# A helical minibinder against a bacterial DUF3828 protein

The starting design was a 63-residue helical minibinder, rich in arginine, set against a bacterial DUF3828 domain-containing protein. All structures and binding effects described here were computed, and none was measured in a laboratory.

Target sequence: MRYLPAAAIMLVLSGPAFAGPPSDAVRYFYRNIGSETEPDNRDRFTGLARAALDANERVANGGGEACIDFILALDSQDLDQNQIDSSLTLNETVNGPTATVIADFTLFRQPHEVEWSLQQVDGVWKVADIASRTGNWRLSGLRCG

Starting binder: DEDDVIRIFRYQGRAPSPEERARYRQRLKAALRRAGMTFQQGLRLFRRHERRRRRRQRRQRRQ

Predicted complex (target, then binder):
């Protein structure tokens, strides 16, 4: 009996980088710029990020000075959707029920790198923290009140 | 005063130098103060107006 040679078909898939549900959860905020602090989006957040957003909302509603006075996703008070659309890349790393998504983009000729930390809660990827490597800030580290 | 906030937010995208952007940030802060708005309130107002503008532009392109 003769064995036929096994043909190993190596397909080089030249497609877009694999982006899972963690990246989809992050991309929402780059399609909806400035929506991180909107109350209708609060259930997209968990952990320290949710606590920080709740604290910011309490201070703002109480007439105090809001501690979030910039756009978290953009690492900036400055905004241009076209520049985000043309430069944004998301790089996802998943480790069990946690994930990190690194957003890199250029805004007004300045490079920005924003790190999104996510946790899976009841099957849904929620944002647990936001930090800027370029701006040297962390949402959970912002003092509100 | 709300119109000033919207205009300044939109204009920031056209001021590429760091010095020009610093001046626009100060103008935005002043406009927000005059309108009695926080940064987040001004941003929400701007986002609403940009959504309306984009819808009108899409309709005009289609017919």
């Amino acid at each position: 009996m003769r064995y036929l040679p096994a043909a190993a078909i190596m397909l080089v898939l030249s497609g877009p980088a694999f982006a899972g549900p963690p990246s989809d959860a992050v991309r929402y905020f780059y399609r909806n710029i400035g929506s991180e602090t909107e109350p209708d989006n609060r259930d997209r957040f968990t952990g320290l990020a949710r606590a920080a957003l709740d604290a910011n909302e309490r201070v703002a509603n109480g007439g105090g000075e809001a501690c979030i006075d910039f756009i978290l996703a953009l690492d900036s008070q400055d905004l241009d959707q076209n520049q985000i659309d043309s430069s944004l890349t998301l790089n996802e790393t998943v480790n069990g029920p946690t994930a990190t998504v690194i957003a890199d983009f250029t805004l007004f000729r300045q490079p920005h790198e924003v790190e999104w930390s996510l946790q899976q809660v009841d099957g849904v990827w929620k944002v647990a923290d936001i930090a800027s490597r370029t701006g040297n800030w962390r949402l959970s580290g912002l003092r509100c009140g | 005063d709300e119109d000033d906030v919207i205009r300044i937010f939109r204009y920031q995208g056209r001021a590429p130098s760091p010095e020009e952007r610093a001046r626009y940030r100060q103008r935005l802060k002043a406009a927000l103060r005059r309108a009695g708005m926080t940064f987040q309130q001004g941003l929400r107002l701007f986002r609403r107006h940009e959504r309306r503008r984009r819808r009108r532009q899409r309709r005009q392109r289609r017919q």

The binder rested mostly on the target's loops. On its third helix, Phe39 lay against the target's Asp69, Phe70, Ile71 and Gln77, while the binder's Gln40, Leu43, Arg44 and Arg47 lined up along a neighboring surface that included the target loop from Ile33 to Glu38. On its second helix, Arg21 touched the target's Phe108, and Arg25 formed a salt bridge with the target's Asp78.

Each new design was made from the incumbent, the best design so far, and compared with it. All mutations were in the binder.

## The face of helix 3

The first design put threonine in place of Leu43 and lysine in place of Arg44, and predicted affinity fell. Leu43 had covered the target's Gly34 and Ile71, and Arg44 had hydrogen-bonded to the backbone of the target's Thr37. The variant could not be placed reliably on the target. Threonine offers less nonpolar surface than leucine, and lysine keeps arginine's charge without its broad hydrogen-bonding tip, so either could have been responsible.

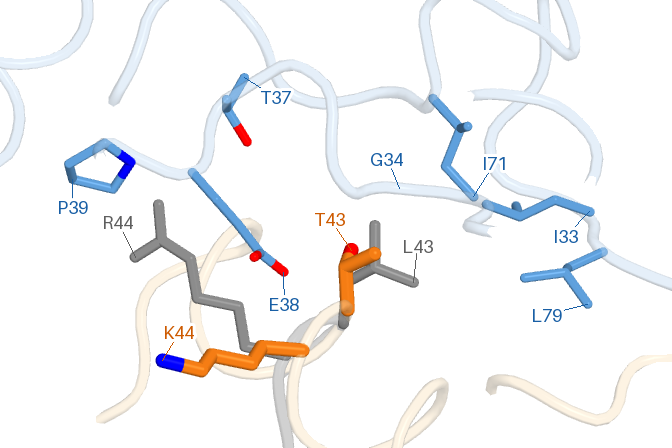
Threonine in place of Leu43 and lysine in place of Arg44 near the target's Gly34, Thr37 and Ile71, with old side chains gray, new ones orange and target residues blue. Only one of the repeated predictions is pictured each time, with dashes for its possible hydrogen bonds; the text goes by what most predictions agree on, which may be fewer bonds.

Glutamate in place of Leu43, with glutamine in place of Arg47, brought a large predicted loss and no dependable binding mode. Arg47 had hydrogen-bonded to the backbone of the target's Ile33, lain along Gly34 and Ser35, and formed a salt bridge with Glu38. Neutral glutamine cannot make that bridge, and glutamate probably suited leucine's nonpolar spot poorly. The starting design remained the incumbent.

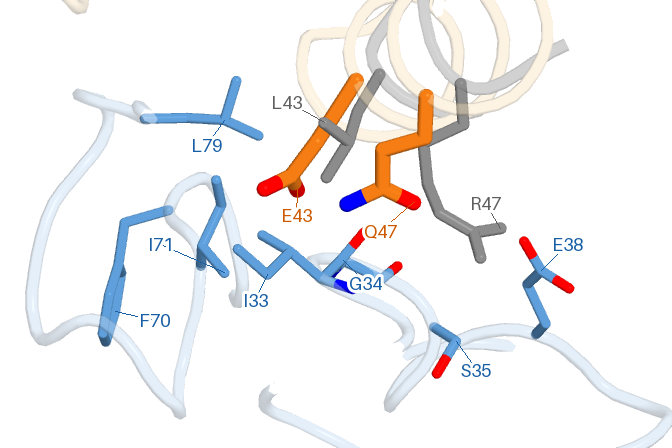
Glutamate in place of Leu43 and glutamine in place of Arg47, overlaid on the earlier pose beside the target's Gly34, Glu38 and Ile71.

With threonine in place of Gln40 and arginine in place of Gln57, predicted affinity rose, and both mutations were carried forward. Gln40 had touched the target's Thr37 and hydrogen-bonded to the backbone of Ile68 and Phe70; the shorter threonine retained the Thr37 contact. Neither side chain at binder position 57 engaged the target steadily. The contacts did not explain the gain, and neither mutation could be credited alone.

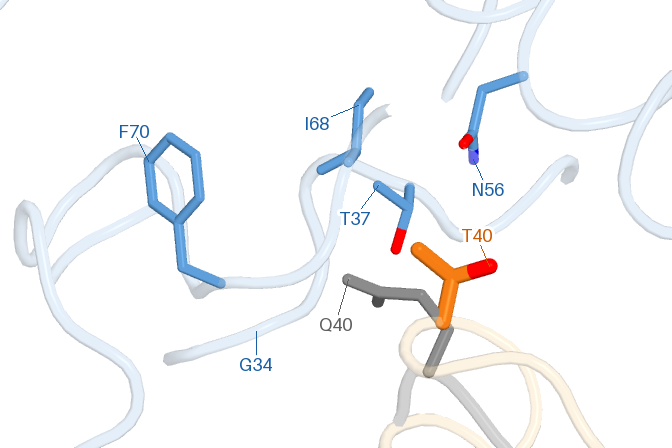
Threonine in place of Gln40, with the target's Thr37, Asn56, Ile68 and Phe70.

## Across helices 2 and 3

Next came isoleucine in place of Arg21 and glutamate in place of Arg44, for a steep predicted loss. In the incumbent, Arg21 had paired with the target's Asp78. Arg44 had bonded to the backbone of the target's Thr37, touched Pro39 and paired with Glu57. The variant had no convincing pose, plausibly because it removed positive charge at both sites and brought a negative charge toward a target carboxylate.

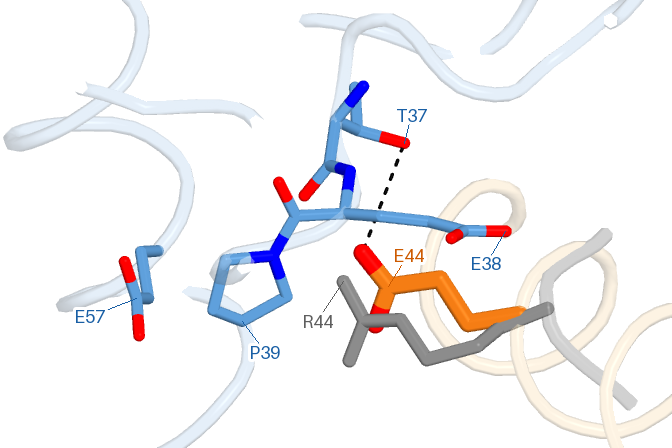
Glutamate in place of Arg44, with the target's Thr37, Glu38, Pro39 and Glu57.

Predicted affinity also fell sharply with asparagine in place of Leu28 and serine in place of Phe39, and the pose became uncertain. Serine is far too small to cover the target's Asp69, Phe70, Ile71 and Gln77 as the aromatic ring had. Leu28 had no regular contact with the target, but a polar replacement might have weakened the binder's own fold.

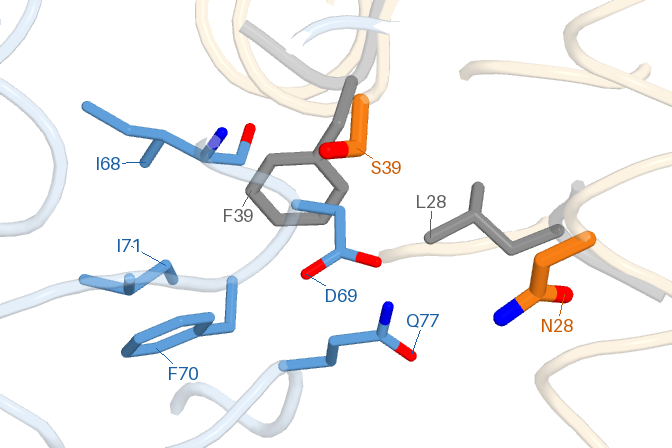
Serine in place of Phe39 and asparagine in place of Leu28, overlaid on the earlier pose near the target's Asp69, Phe70, Ile71 and Gln77.

Aspartate in place of Pro18 gave a predicted gain and became part of the incumbent. The proline had made no lasting target contact, whereas the aspartate formed a salt bridge with the target's Arg109. The binder's Arg44 also picked up a bridge to the target's Glu38. The binder's Arg21 now sat close to that same Arg109, and the new carboxylate may have eased the repulsion between them.

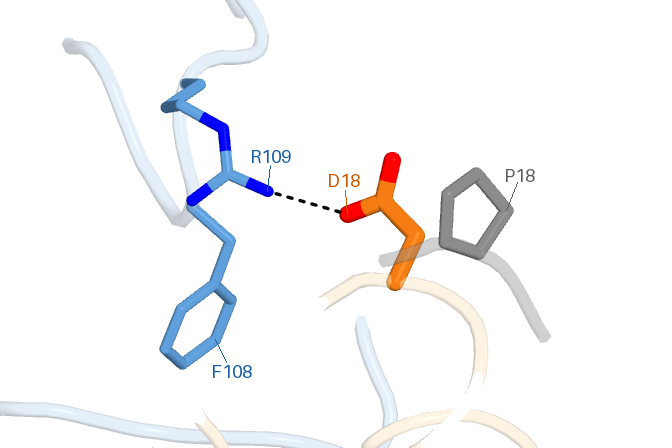
Aspartate in place of Pro18 near the target's Phe108 and Arg109, with the old binder overlaid on the new pose.

A design with valine in place of Phe39 and leucine in place of Arg47 suffered a large predicted loss. No trustworthy complex emerged. Valine is hydrophobic but lacks the reach of the ring that had spanned the target's Phe70, Ile71 and their neighbors. Leucine could supply neither the hydrogen bond to the target's Ile33 nor the charge for Glu38.

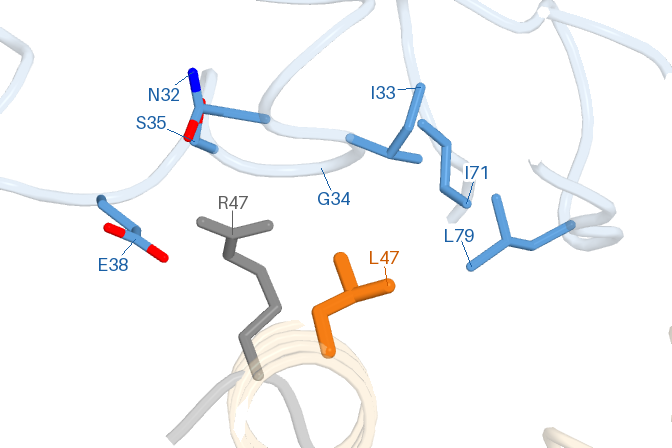
Leucine in place of Arg47, with the target's Ile33, Gly34, Ser35 and Glu38.

## Helix 1 and the rim of the interface

Threonine in place of Gln12 left predicted affinity about level and was not kept. The glutamine had rested against the target's Asp78, while threonine only grazed Asp78 and Phe108. The binder's Thr40 also lost a hydrogen bond that it had made in the incumbent to the backbone of the target's Ile68. Neither contact appeared to be essential.

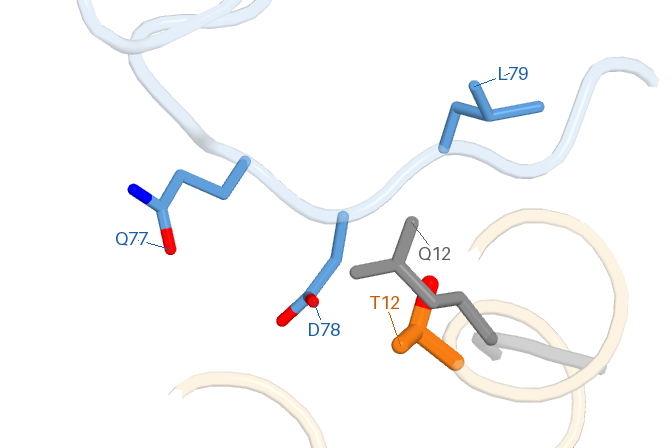
Threonine in place of Gln12, with the target's Gln77, Asp78 and Leu79.

Proline in place of Asp18, together with serine in place of Thr38, made little predicted difference, and the incumbent stayed. The bridge to the target's Arg109 disappeared, as did Arg21's close approach to that residue. Serine still touched the target's Ala60 but, lacking threonine's methyl group, no longer touched Ala66. The binder's Thr40 lost its hold on the target's Thr37 and Ile68. The contacts did not account for the level result, which tempered the case for Asp18.

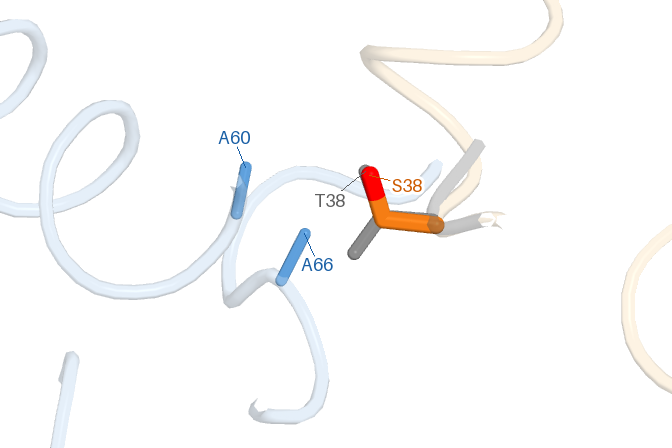
Serine in place of Thr38, with the target's Ala60 and Ala66.

Predicted affinity rose with leucine in place of Gln12, making this the new incumbent. Leucine only brushed the target's Gln77, Asp78 and Phe108, and the binder's Thr40 traded its hydrogen bond to the target's Ile68 for a packing contact. Such light contacts explained little. Leucine favors helices more than threonine does and offers more nonpolar surface, which might be why the two replacements fared differently.

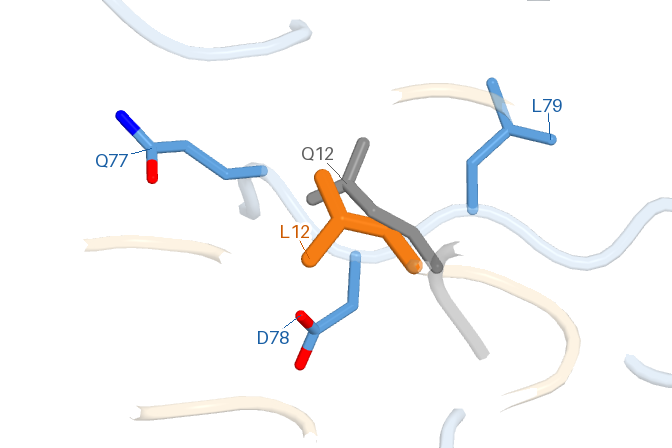
Leucine in place of Gln12, with the target's Gln77, Asp78 and Leu79.

## Around the target's Glu38 and Asp78

On its own, phenylalanine in place of Arg47 caused a large predicted loss. The ring touched the target's Ile33, but the backbone hydrogen bond, the contacts with Gly34 and Ser35, and the bridge to Glu38 were gone. This single mutation suggested that bulk could not replace arginine's charged, hydrogen-bonding tip, in keeping with the glutamine and leucine designs.

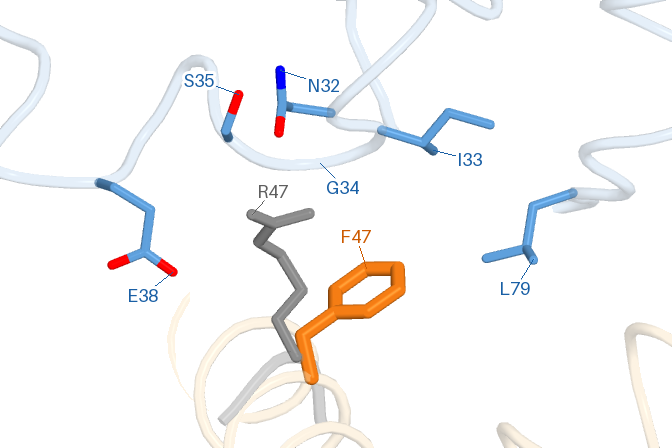
Phenylalanine in place of Arg47, with the target's Ile33, Gly34, Ser35 and Glu38.

Methionine in place of Arg21 sent predicted affinity far down. Like arginine, it lay against the target's Phe108, and it removed the like-charge encounter with Arg109, but it could not pair with Asp78. Elsewhere, the binder's Leu12 settled against the target's Asp78, and Thr40 let go of the target's Ile68. The salt bridge was apparently worth more than the repulsion cost.

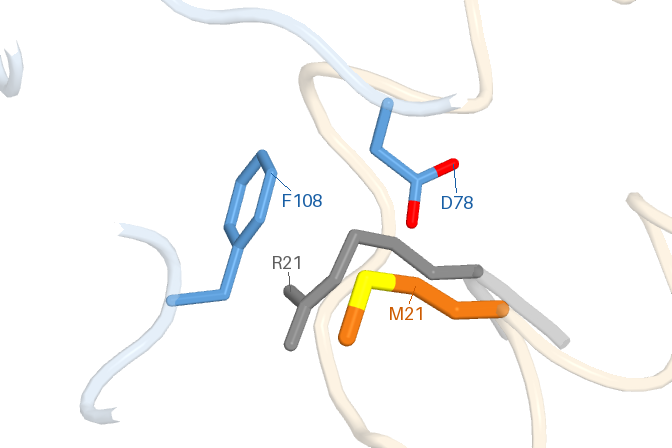
Methionine in place of Arg21, with the target's Asp78 and Phe108.

Valine in place of Leu12 and glutamate in place of Phe46 produced a predicted loss. Valine sat against the target's Asp78, while glutamate gave up phenylalanine's faint contact with the target's Leu79. Perhaps more importantly, the binder's Arg47 came away from the target's Gly34, Ser35 and Glu38. The adjacent glutamate may have disturbed it, though the two mutations were not tested separately.

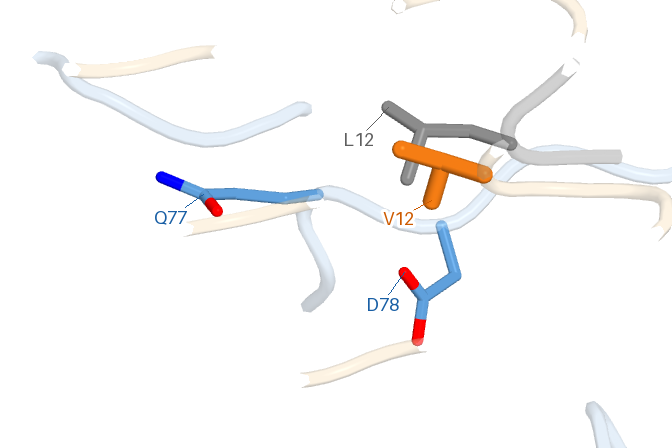
Valine in place of Leu12, with the target's Gln77 and Asp78.

The combination of serine in place of Asp18 and leucine in place of Phe39 lowered predicted affinity greatly and left the binder without a reliable placement. Serine could not form the bridge to the target's Arg109, but an earlier design had done without it at little predicted cost. Suspicion therefore fell on position 39, where leucine may not have matched the ring's broad fit against the target's Asp69, Phe70, Ile71 and Gln77.

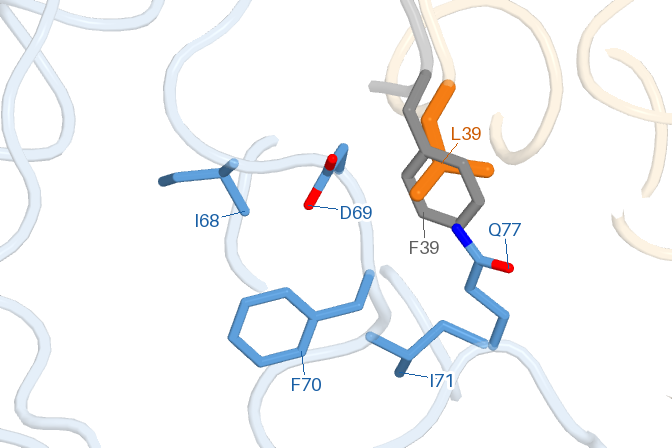
Leucine in place of Phe39, with the target's Asp69, Phe70, Ile71 and Gln77.

## Along the target's Gln77 to Asp80

Alanine in place of Gly13 and lysine in place of Arg25 yielded a predicted gain, and both joined the incumbent. Glycine had only skimmed the target's Leu79, Asp80 and Phe108, whereas alanine sat firmly against Leu79. Lysine preserved arginine's contact with the target's Gln77 and its bridge to Asp78. The binder's Ala15 newly met the target's Asp80 and Phe108, and Arg21 nestled against Asp78. The added methyl group may have improved packing and steadied helix 1, but lysine could also have contributed.

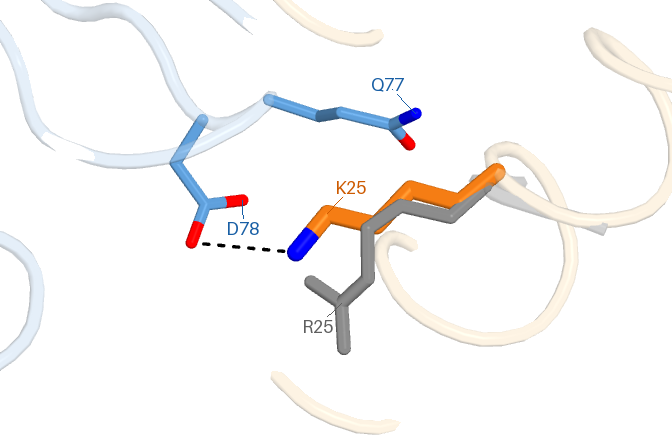
Lysine in place of Arg25, with the target's Gln77 and Asp78.

With leucine in place of Ala13 and alanine in place of Arg47, predicted affinity fell a long way. The binder shifted: Leu13 touched the target's Leu79 and Gln81, making a backbone hydrogen bond with the latter, and the binder's Arg14 reached Gln81 and Asn82. Meanwhile, the binder's Ala15 lost the target's Asp80 and Phe108, and Ala47 kept only Ser35 among arginine's partners. The new contacts seemingly could not make up for the missing interactions with the target's Ile33 and Glu38.

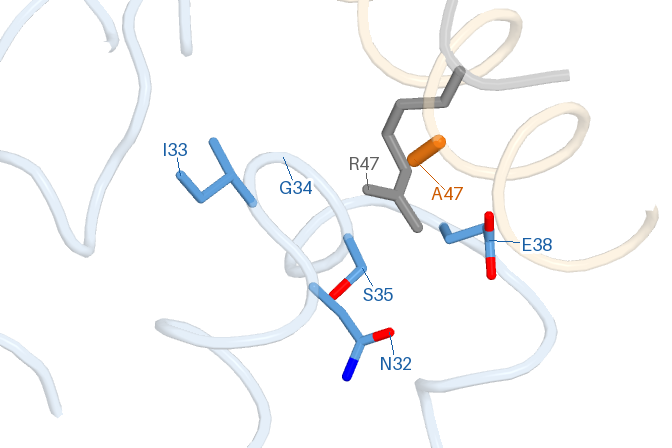
Alanine in place of Arg47, with the target's Ile33, Gly34, Ser35 and Glu38.

Leucine in place of Arg21 and aspartate in place of Lys25 led to a large predicted loss, with no credible pose. Both original side chains had formed salt bridges with the target's Asp78. The variant offered that carboxylate a hydrocarbon and another negative charge, a likely reason for the decline.

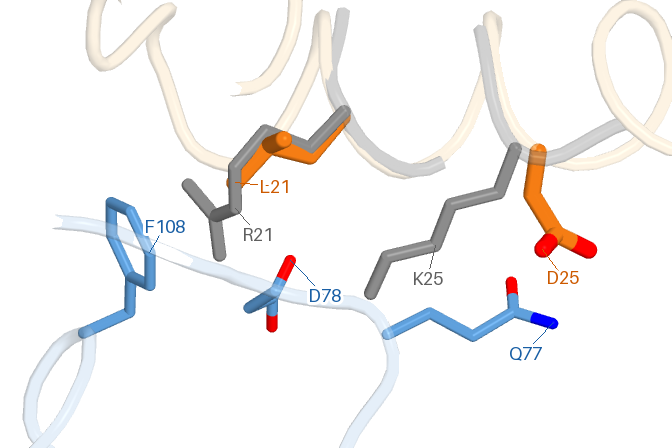
Leucine in place of Arg21 and aspartate in place of Lys25, overlaid on the earlier pose near the target's Gln77, Asp78 and Phe108.

## The interface as a whole

The best design was the incumbent carrying Leu12, Ala13, Asp18, Lys25, Thr40 and Arg57. Its interface was modelled with confidence, and its predicted affinity stood far above that of the start.

Final binder: DEDDVIRIFRYLARAPSDEERARYKQRLKAALRRAGMTFTQGLRLFRRHERRRRRRRRRQRRQ

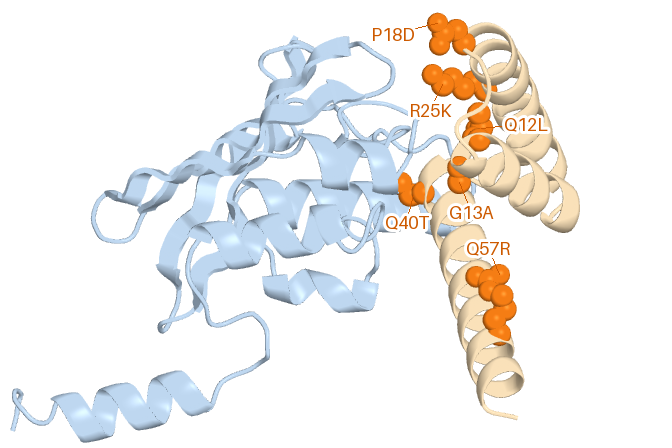
The final complex, with the target pale blue, the binder pale orange and the side chains that differ from the start as orange spheres.

The predictions favored a binder that met the target's acidic loops with well-placed positive charge. The clearest cases were the binder's Arg47, facing the target's Glu38 and Ile33 backbone, and Arg21, facing Asp78 and Phe108. Lysine or arginine at binder position 25 gave Asp78 another partner. The models also favored keeping aromatic Phe39 against the target's Phe70 and Ile71, nonpolar Leu43 over Gly34 and Ile71, and Arg44 by Thr37 and Glu57, although these three were never mutated alone.

At the rim, the predictions favored leucine at binder position 12 and, less certainly, aspartate at 18 opposite the target's Arg109. A small alanine at 13 and threonine at 40 each arrived with a partner mutation, so their own worth remained unsettled. The changes to avoid, on these predictions, were neutral side chains at binder positions 21 and 47, a smaller residue at 39, and acids at 25, 43, 44 or 46.